User: The target is the ubiquitin-like domain of rice plant intracellular Ras-group-related LRR protein 8: PTITVQVKFGGRTIPVEVPAAATAADLKRLLQPLTNVLPRGQRLICKGKVLADAASLSSMQVVNGSKVMLMASQGLH

The starting binder is a nanobody: QLQLVESGGGLVQAGGSMRLSCAASRNIEYMYTGWHRQAPGKQRELVAKIHLTYPDYADSVKGRFTISRDNTKNTVYLQMNSLKVEDTAVYYCAARKVTSSQPYWGQGTQVTVSS

This is the structural model for those sequences.
């Protein structure tokens, strides 16, 4: 099963389909080719919480349709 | 723009094994990739899919089929063990981006399982 996450990056909204069992690290890996930001330069935020790499998206209440903000560190593109 | 070419199909006796390969014309590491099959008179059905390290299987093939991917060769594999006559079908490779519902398809490879 999969969920679709609405990733906000700058003025863009990127809908990303990801396995329901996936971790934040997995989502960062998928976002690398879409944003040109290395995973270690990504900070993902959902409902005010920073998503730890090892945490499953479901454990952080990220569900189908959730909005997740991507903040990129300068110089890690 | 993405081309998928299946190989490895053929005739096999029930209880036997066969491995299908799907060669992609470019990098598929970050795509949903998988195998579907279509038996005569039936609709195409999902057999197995894999994204990153997360495989998923149709109930009818769990425990018998294994999907894997070699990203250095842009190739997706389907290892089919304990084959049954009902596994007879044309097997299609599919790939799509995580941002799209529109898949690319291969032309298919025939698998025939004889009793």
């Amino acid at each position: 099963p999969t969920i679709t996450v609405q990733v906000k990056f700058g003025g863009r909204t990127i809908p990303v389909e990801v396995p329901a069992a996936a971790t934040a690290a997995d989502l960062k890996r998928l976002l690398q080719p879409l944003t040109n930001v290395l995973p270690r330069g990504q900070r993902l935020i959902c409902k005010g919480k920073v998503l730890a790499d090892a945490a499953s998206l479901s454990s952080m209440q990220v569900v189908n349709g959730s909005k997740v903000m991507l903040m990129a560190s300068q110089g890690l593109h | 723009q993405l081309q998928l070419v299946e190989s490895g199909g053929g005739l096999v006796q029930a209880g036997g094994s066969m491995r299908l390969s799907c060669a992609a014309s470019r990098n598929i590491e970050y795509m949903y990739t998988g195998w579907h099959r279509q038996a005569p008179g039936k609709q195409r059905e999902l057999v197995a899919k894999i994204h990153l390290t997360y495989p998923d299987y149709a109930d009818s093939v769990k425990g018998r089929f294994t999907i894997s991917r070699d990203n250095t060769k842009n190739t997706v594999y389907l290892q089919m063990n304990s084959l049954k006559v009902e596994d007879t079908a044309v097997y299609y490779c599919a790939a799509r981006k995580v941002t799209s519902s529109q898949p690319y398809w291969g032309q298919g490879t025939q698998v025939t399982v004889s009793s």

Where do they meet?

Model: The site spans target strand residues Thr2 and Ile14 to Pro19, the Ala21 to Thr23 loop, and helical residues Asp26, Arg29, Leu30, Pro33 and Leu34. Numbering is sequential along each chain, with no antibody scheme. All structures and binding changes here are computed, and none is confirmed by measurement. Mutations carry forward only when a round beats the running best.

User: Does tryptophan in place of binder Tyr54 make a weaker or stronger partner?

Model: Tyr54, in CDR2, lies against target Pro19, Ala21, Ala22 and Asp26, hydrogen bonding to the aspartate. The variant is predicted to be weaker. No reliable pose emerges, but the larger ring may fit poorly.

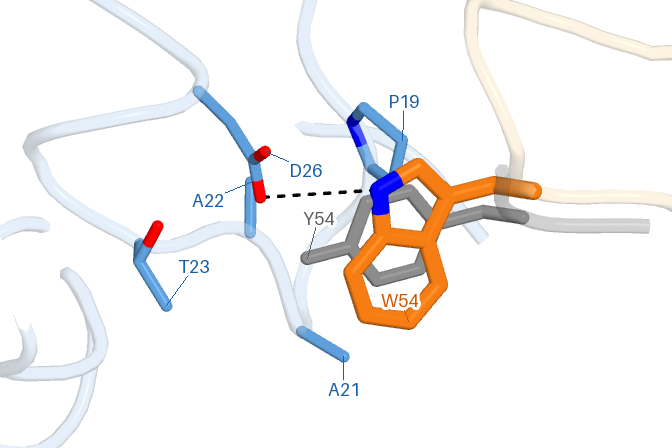
Tryptophan (orange) in place of Tyr54 (gray), with target Pro19, Ala22 and Asp26 (blue). Each close-up shows one of several predicted models, with close polar atoms joined by dashes; some don't hold up in repeat predictions, and the text doesn't count them.

User: How would valine in place of Tyr54 change the interaction?

Model: It removes the ring lying along the target loop and is expected to weaken binding. The pose is uncertain; valine may be too short.

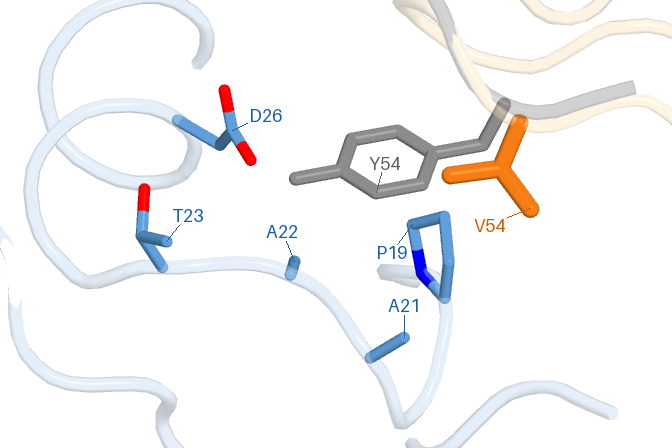
Valine in place of Tyr54, with target Pro19, Ala21 and Asp26.

User: Explain what leucine in place of Tyr54 and glutamine's nonpolar counterpart in size, leucine, in place of Thr99 do.

Model: Besides Tyr54's patch, this involves target Leu34, which Thr99 touches from CDR3. The pair impairs predicted binding. With no dependable pose, the blame cannot be divided.

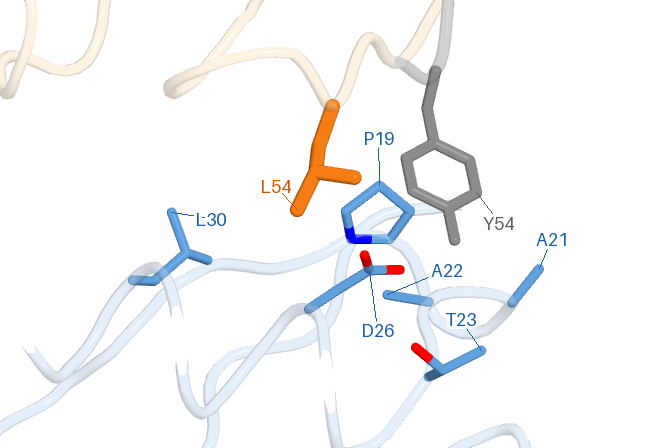
Leucine in place of Tyr54, with target Pro19, Asp26 and Leu30.

User: Is arginine in place of Tyr54, with glutamine in place of Thr99, an improvement or a regression?

Model: The same largely nonpolar contacts are at stake, and the prediction is a regression. The arrangement is unresolved, though long polar chains may suit these surfaces poorly.

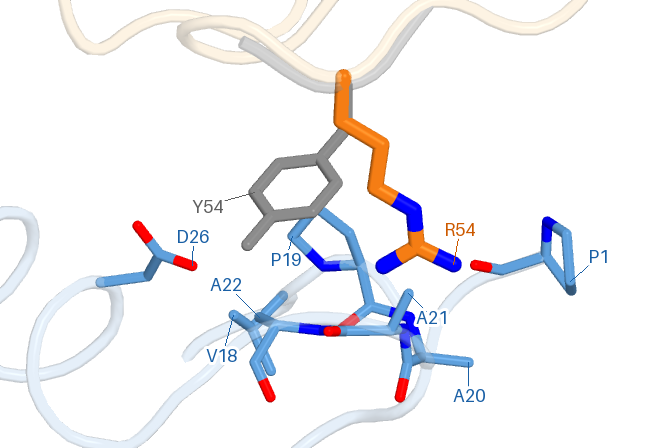
Arginine in place of Tyr54, overlaid on the earlier pose near target Pro19 and Asp26.

User: Describe the affinity change with valine in place of Leu52, phenylalanine in place of Tyr54 and threonine in place of Asp56.

Model: Flanking Tyr54 in CDR2, Leu52 rests on target Asp26 and Leu30, while Asp56 grazes target Pro1. Predicted affinity holds steady. Val52 keeps both contacts and adds Pro19, Phe54 keeps all but Asp26, and Thr56 has no lasting partner. Nearby contacts shift, with binder Tyr32 gaining a hydrogen bond to target Glu17's backbone. The ring at 54 may matter more than its hydroxyl, although the other changes could be compensating.

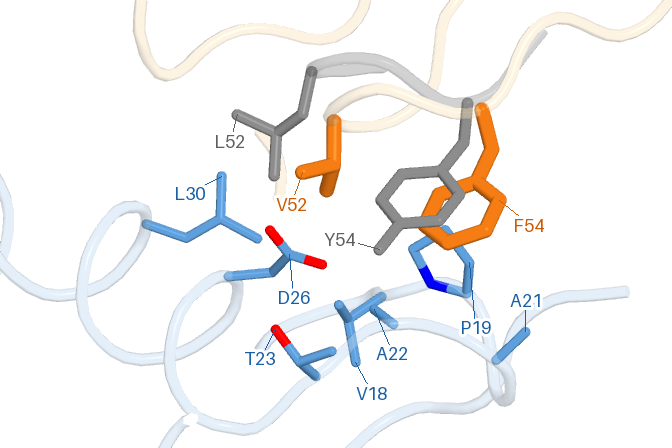
Phenylalanine in place of Tyr54 and valine in place of Leu52, with target Pro19, Asp26 and Leu30.

User: Do we lose affinity with leucine in place of Tyr32, glycine in place of Tyr54 and serine in place of Asp56?

Model: Tyr32, in CDR1, meets target Thr2 and Glu17; the others face the target loop and Pro1. Yes, computed affinity falls, and no clear pose remains. Removing both rings plausibly costs too much packing.

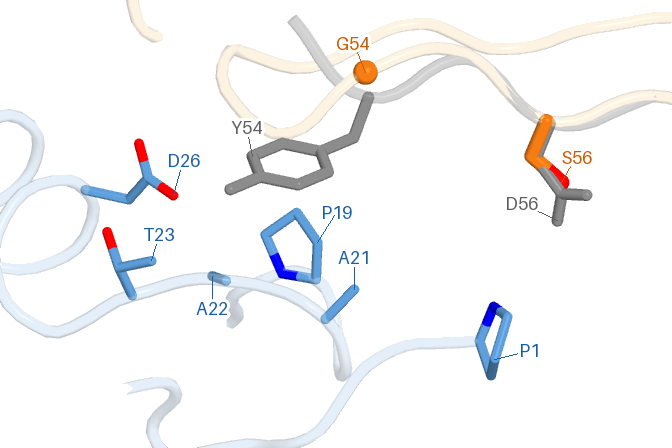
Glycine in place of Tyr54 and serine in place of Asp56, overlaid on the earlier pose near target Pro1 and Pro19.

User: Is the binder weaker or stronger with only arginine in place of Tyr54?

Model: Tyrosine's hydrogen bond partner, target Asp26, could in principle attract arginine, yet the variant is modelled as weaker. Its placement is uncertain, but charge seems no substitute for the ring.

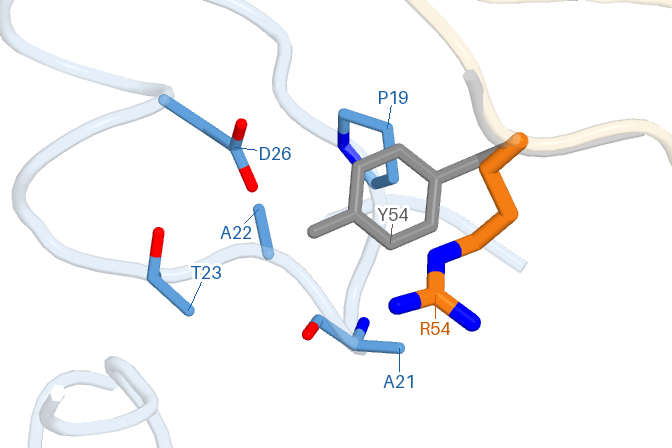
Arginine in place of Tyr54, overlaid on the earlier pose near target Ala22 and Asp26.

User: How would isoleucine in place of Tyr30 change things?

Model: This CDR1 tyrosine leans on target Arg29, Leu30 and Pro33. Predicted binding is about the same. Isoleucine retains the latter two contacts, suggesting that a ring is dispensable here.

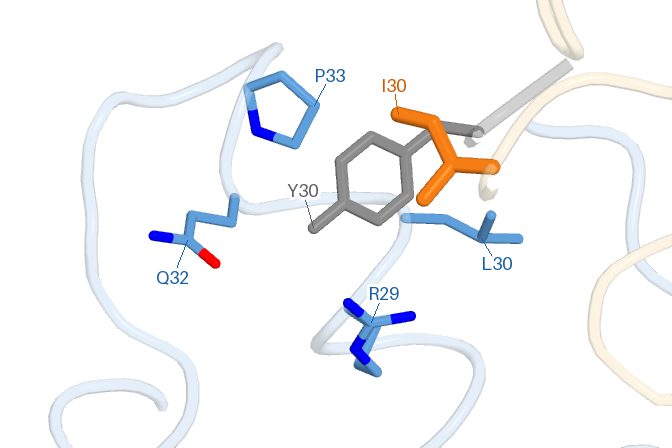
Isoleucine in place of Tyr30, with target Arg29, Leu30 and Pro33.

User: Explain the effect of tryptophan in place of Leu52, with lysine in place of both Arg96 and Val98.

Model: Leu52 sits on the target helix. In CDR3, Arg96 forms a salt bridge with target Glu17, while Val98 touches target Val16 and pairs backbones with Glu17. The mutations impair modelled binding and leave no trustworthy pose. Crowding at 52 or charge at 98 could be responsible.

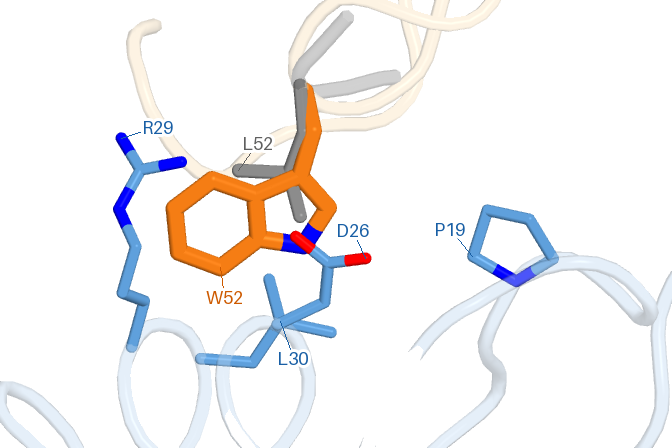
Tryptophan in place of Leu52, overlaid on the earlier pose near target Asp26 and Leu30.

User: Is asparagine in place of Asp56 an improvement or a regression?

Model: Asp56 only brushes target Pro1, and the variant is predicted to perform on par. Asparagine makes the same faint contact, so the charge probably matters little.

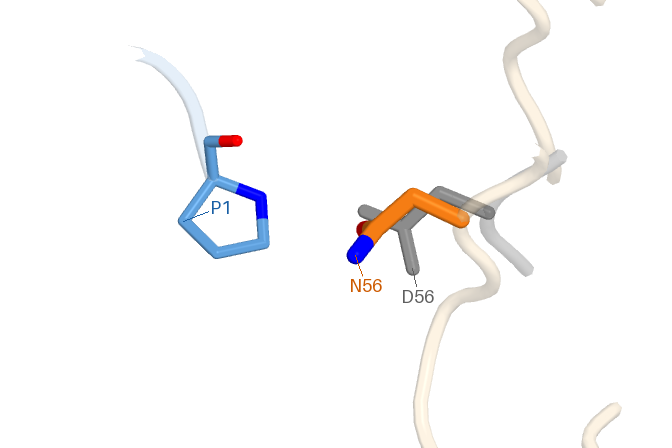
Asparagine in place of Asp56, with target Pro1.

User: What happens to affinity with leucine in place of Tyr54 and isoleucine in place of Thr99?

Model: The originals cover the target loop and Leu34, respectively. Predicted affinity falls, with no settled pose. Hydrophobicity alone may be insufficient at 54, though this round doesn't isolate that mutation.

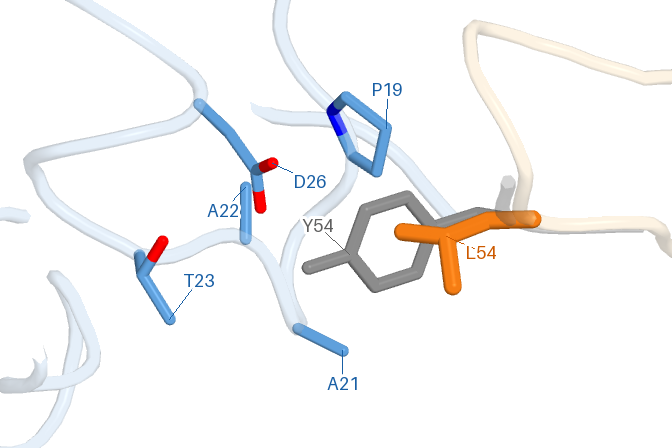
Leucine in place of Tyr54, overlaid on the earlier pose near target Pro19 and Ala22.

User: Do we lose affinity with leucine in place of Tyr30?

Model: Tyr30 contacts target Arg29, Leu30 and Pro33. No, we gain predicted affinity, and this becomes the running best. Leucine keeps all those partners, including the Arg29 that isoleucine misses. Its shape may fit more snugly, but the contacts alone don't explain its advantage over tyrosine.

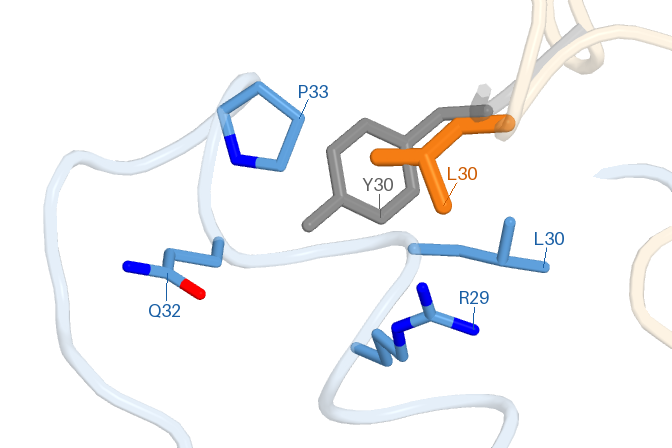
Leucine in place of Tyr30, with target Arg29, Leu30 and Pro33.

User: Does tryptophan in place of the binder's new Leu30 make a weaker or stronger partner?

Model: That leucine nestles against target Arg29, Leu30 and Pro33. The variant is predicted to be much weaker and has no convincing pose. Tryptophan is probably too bulky.

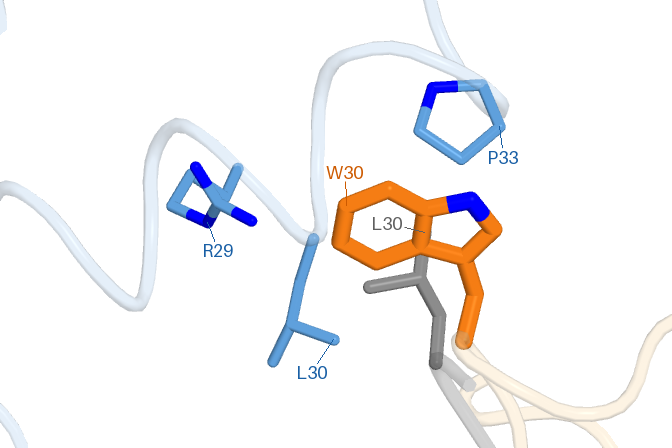
Tryptophan in place of binder Leu30, with target Arg29, Leu30 and Pro33.

User: How would leucine in place of His51 and glutamate in place of Ser100 change the interaction?

Model: His51, in CDR2, touches target Pro19 and Leu30; Ser100, in CDR3, has no stable contact. The pair greatly strengthens predicted binding, and both join the running best. Leu51 keeps histidine's partners and adds target Val18, Glu100 stays unengaged, and binder Tyr32 loses target Thr2. Better nonpolar packing at 51 is plausible, but neither mutation is tested alone.

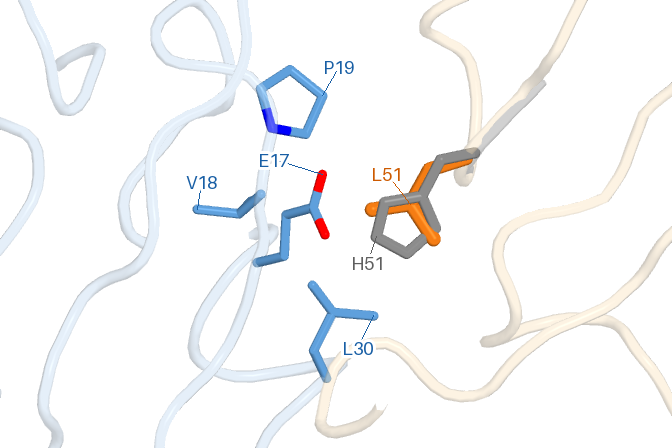
Leucine in place of His51, with target Val18, Pro19 and Leu30.

User: Explain what tryptophan in place of Tyr32, leucine in place of Thr33 and glutamate in place of Lys97 do.

Model: Tyr32 now rests on target Glu17 and Pro19, while the other two lack steady partners. Together the mutations enhance computed binding, and all carry forward. Trp32 spans target Thr2, Glu17, Val18 and Pro19 and hydrogen bonds to Glu17's backbone. That wider coverage may explain the gain, though Leu33 and Glu97, still without steady contacts, could act indirectly.

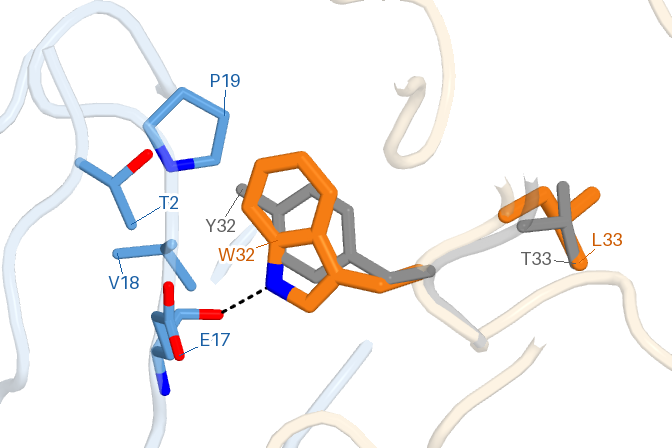
Tryptophan in place of Tyr32 and leucine in place of Thr33, with target Thr2, Glu17 and Pro19.

User: Is alanine in place of Leu52 an improvement or a regression?

Model: Leu52 presses against target Asp26 and Leu30. The prediction is a large regression. Alanine makes no lasting contact, and binder Leu30 loses target Arg29, although binder Val98 picks up target Leu30. A methyl group apparently cannot reach the helix as leucine or valine can.

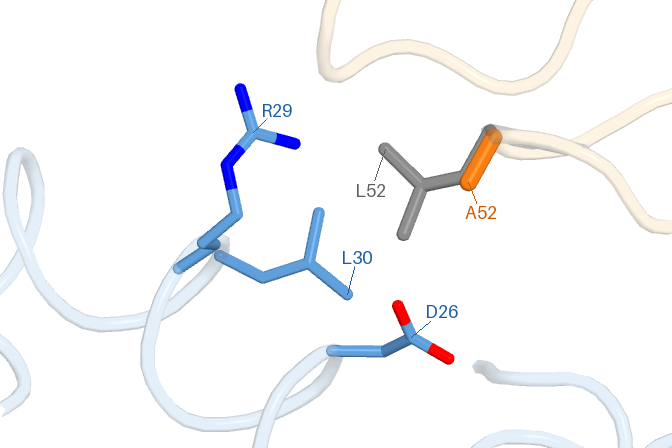
Alanine in place of Leu52, with target Asp26, Arg29 and Leu30.

User: Describe the affinity change with asparagine in place of Arg96.

Model: Arg96 supplies the salt bridge to target Glu17. Predicted affinity holds steady, although asparagine only skims Glu17. The bridge may add little, as is common for charge pairs exposed to water.

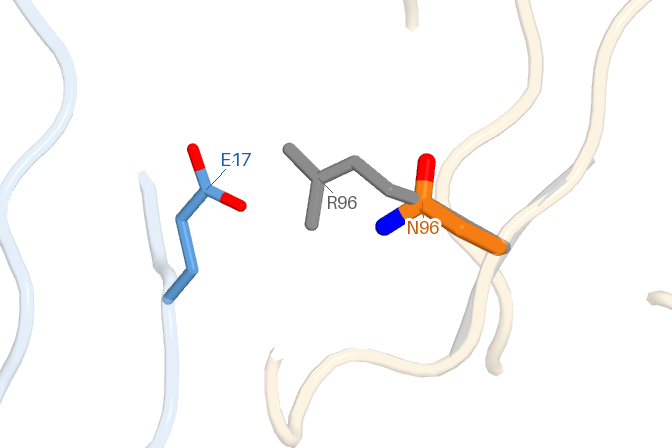
Asparagine in place of Arg96, with target Glu17.

User: Do we lose affinity with lysine in place of Trp32, alanine in place of Leu51 and asparagine in place of Tyr54?

Model: These residues surround target Pro19 and together cover strand, loop and helix. Yes, predicted affinity falls sharply. No credible pose remains, probably because so much nonpolar surface disappears at once.

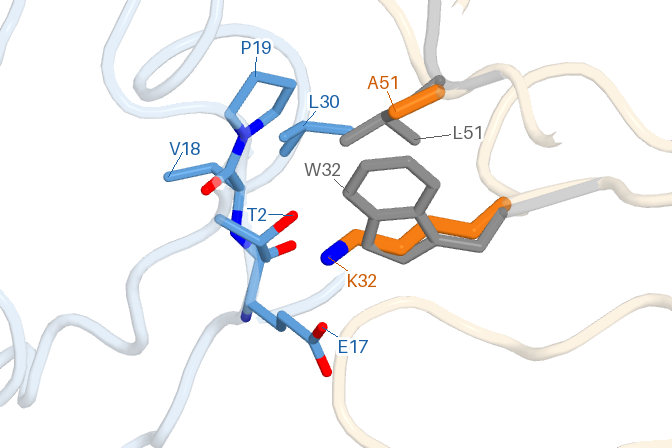
Lysine in place of Trp32 and alanine in place of Leu51, overlaid on the earlier pose near target Glu17, Val18 and Pro19.

User: Which design is best overall?

Model: The one carrying Leu30, Trp32, Leu33, Leu51, Glu97 and Glu100, which has a confidently modelled interface and is predicted to bind far better than the start: QLQLVESGGGLVQAGGSMRLSCAASRNIELMWLGWHRQAPGKQRELVAKILLTYPDYADSVKGRFTISRDNTKNTVYLQMNSLKVEDTAVYYCAAREVTESQPYWGQGTQVTVSS

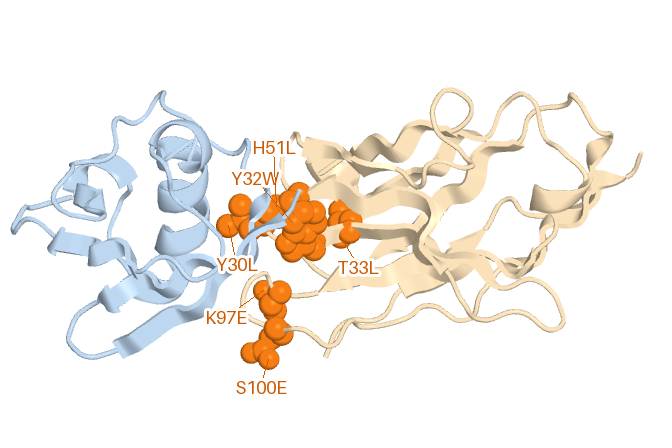
The final complex, with the target pale blue, the binder pale orange and the mutated side chains as orange spheres.

User: What does this target want from a binder?

Model: The predictions favor well-sized nonpolar side chains around target Pro19 and Leu30. On the binder, that means leucine at 30, leucine or perhaps valine at 52, and tyrosine or perhaps phenylalanine at 54. Leu51 and Trp32 extend the packing, though each arrives with other mutations. The best design also keeps Val98's backbone pairing with target Glu17, Thr99 against target Leu34, and Glu29's salt bridge to target Arg29, none probed alone. Binder positions 56 and 96 tolerate asparagine. The predictions argue against tryptophan at 30 or 54, alanine at 52, and small, aliphatic or charged replacements for Tyr54.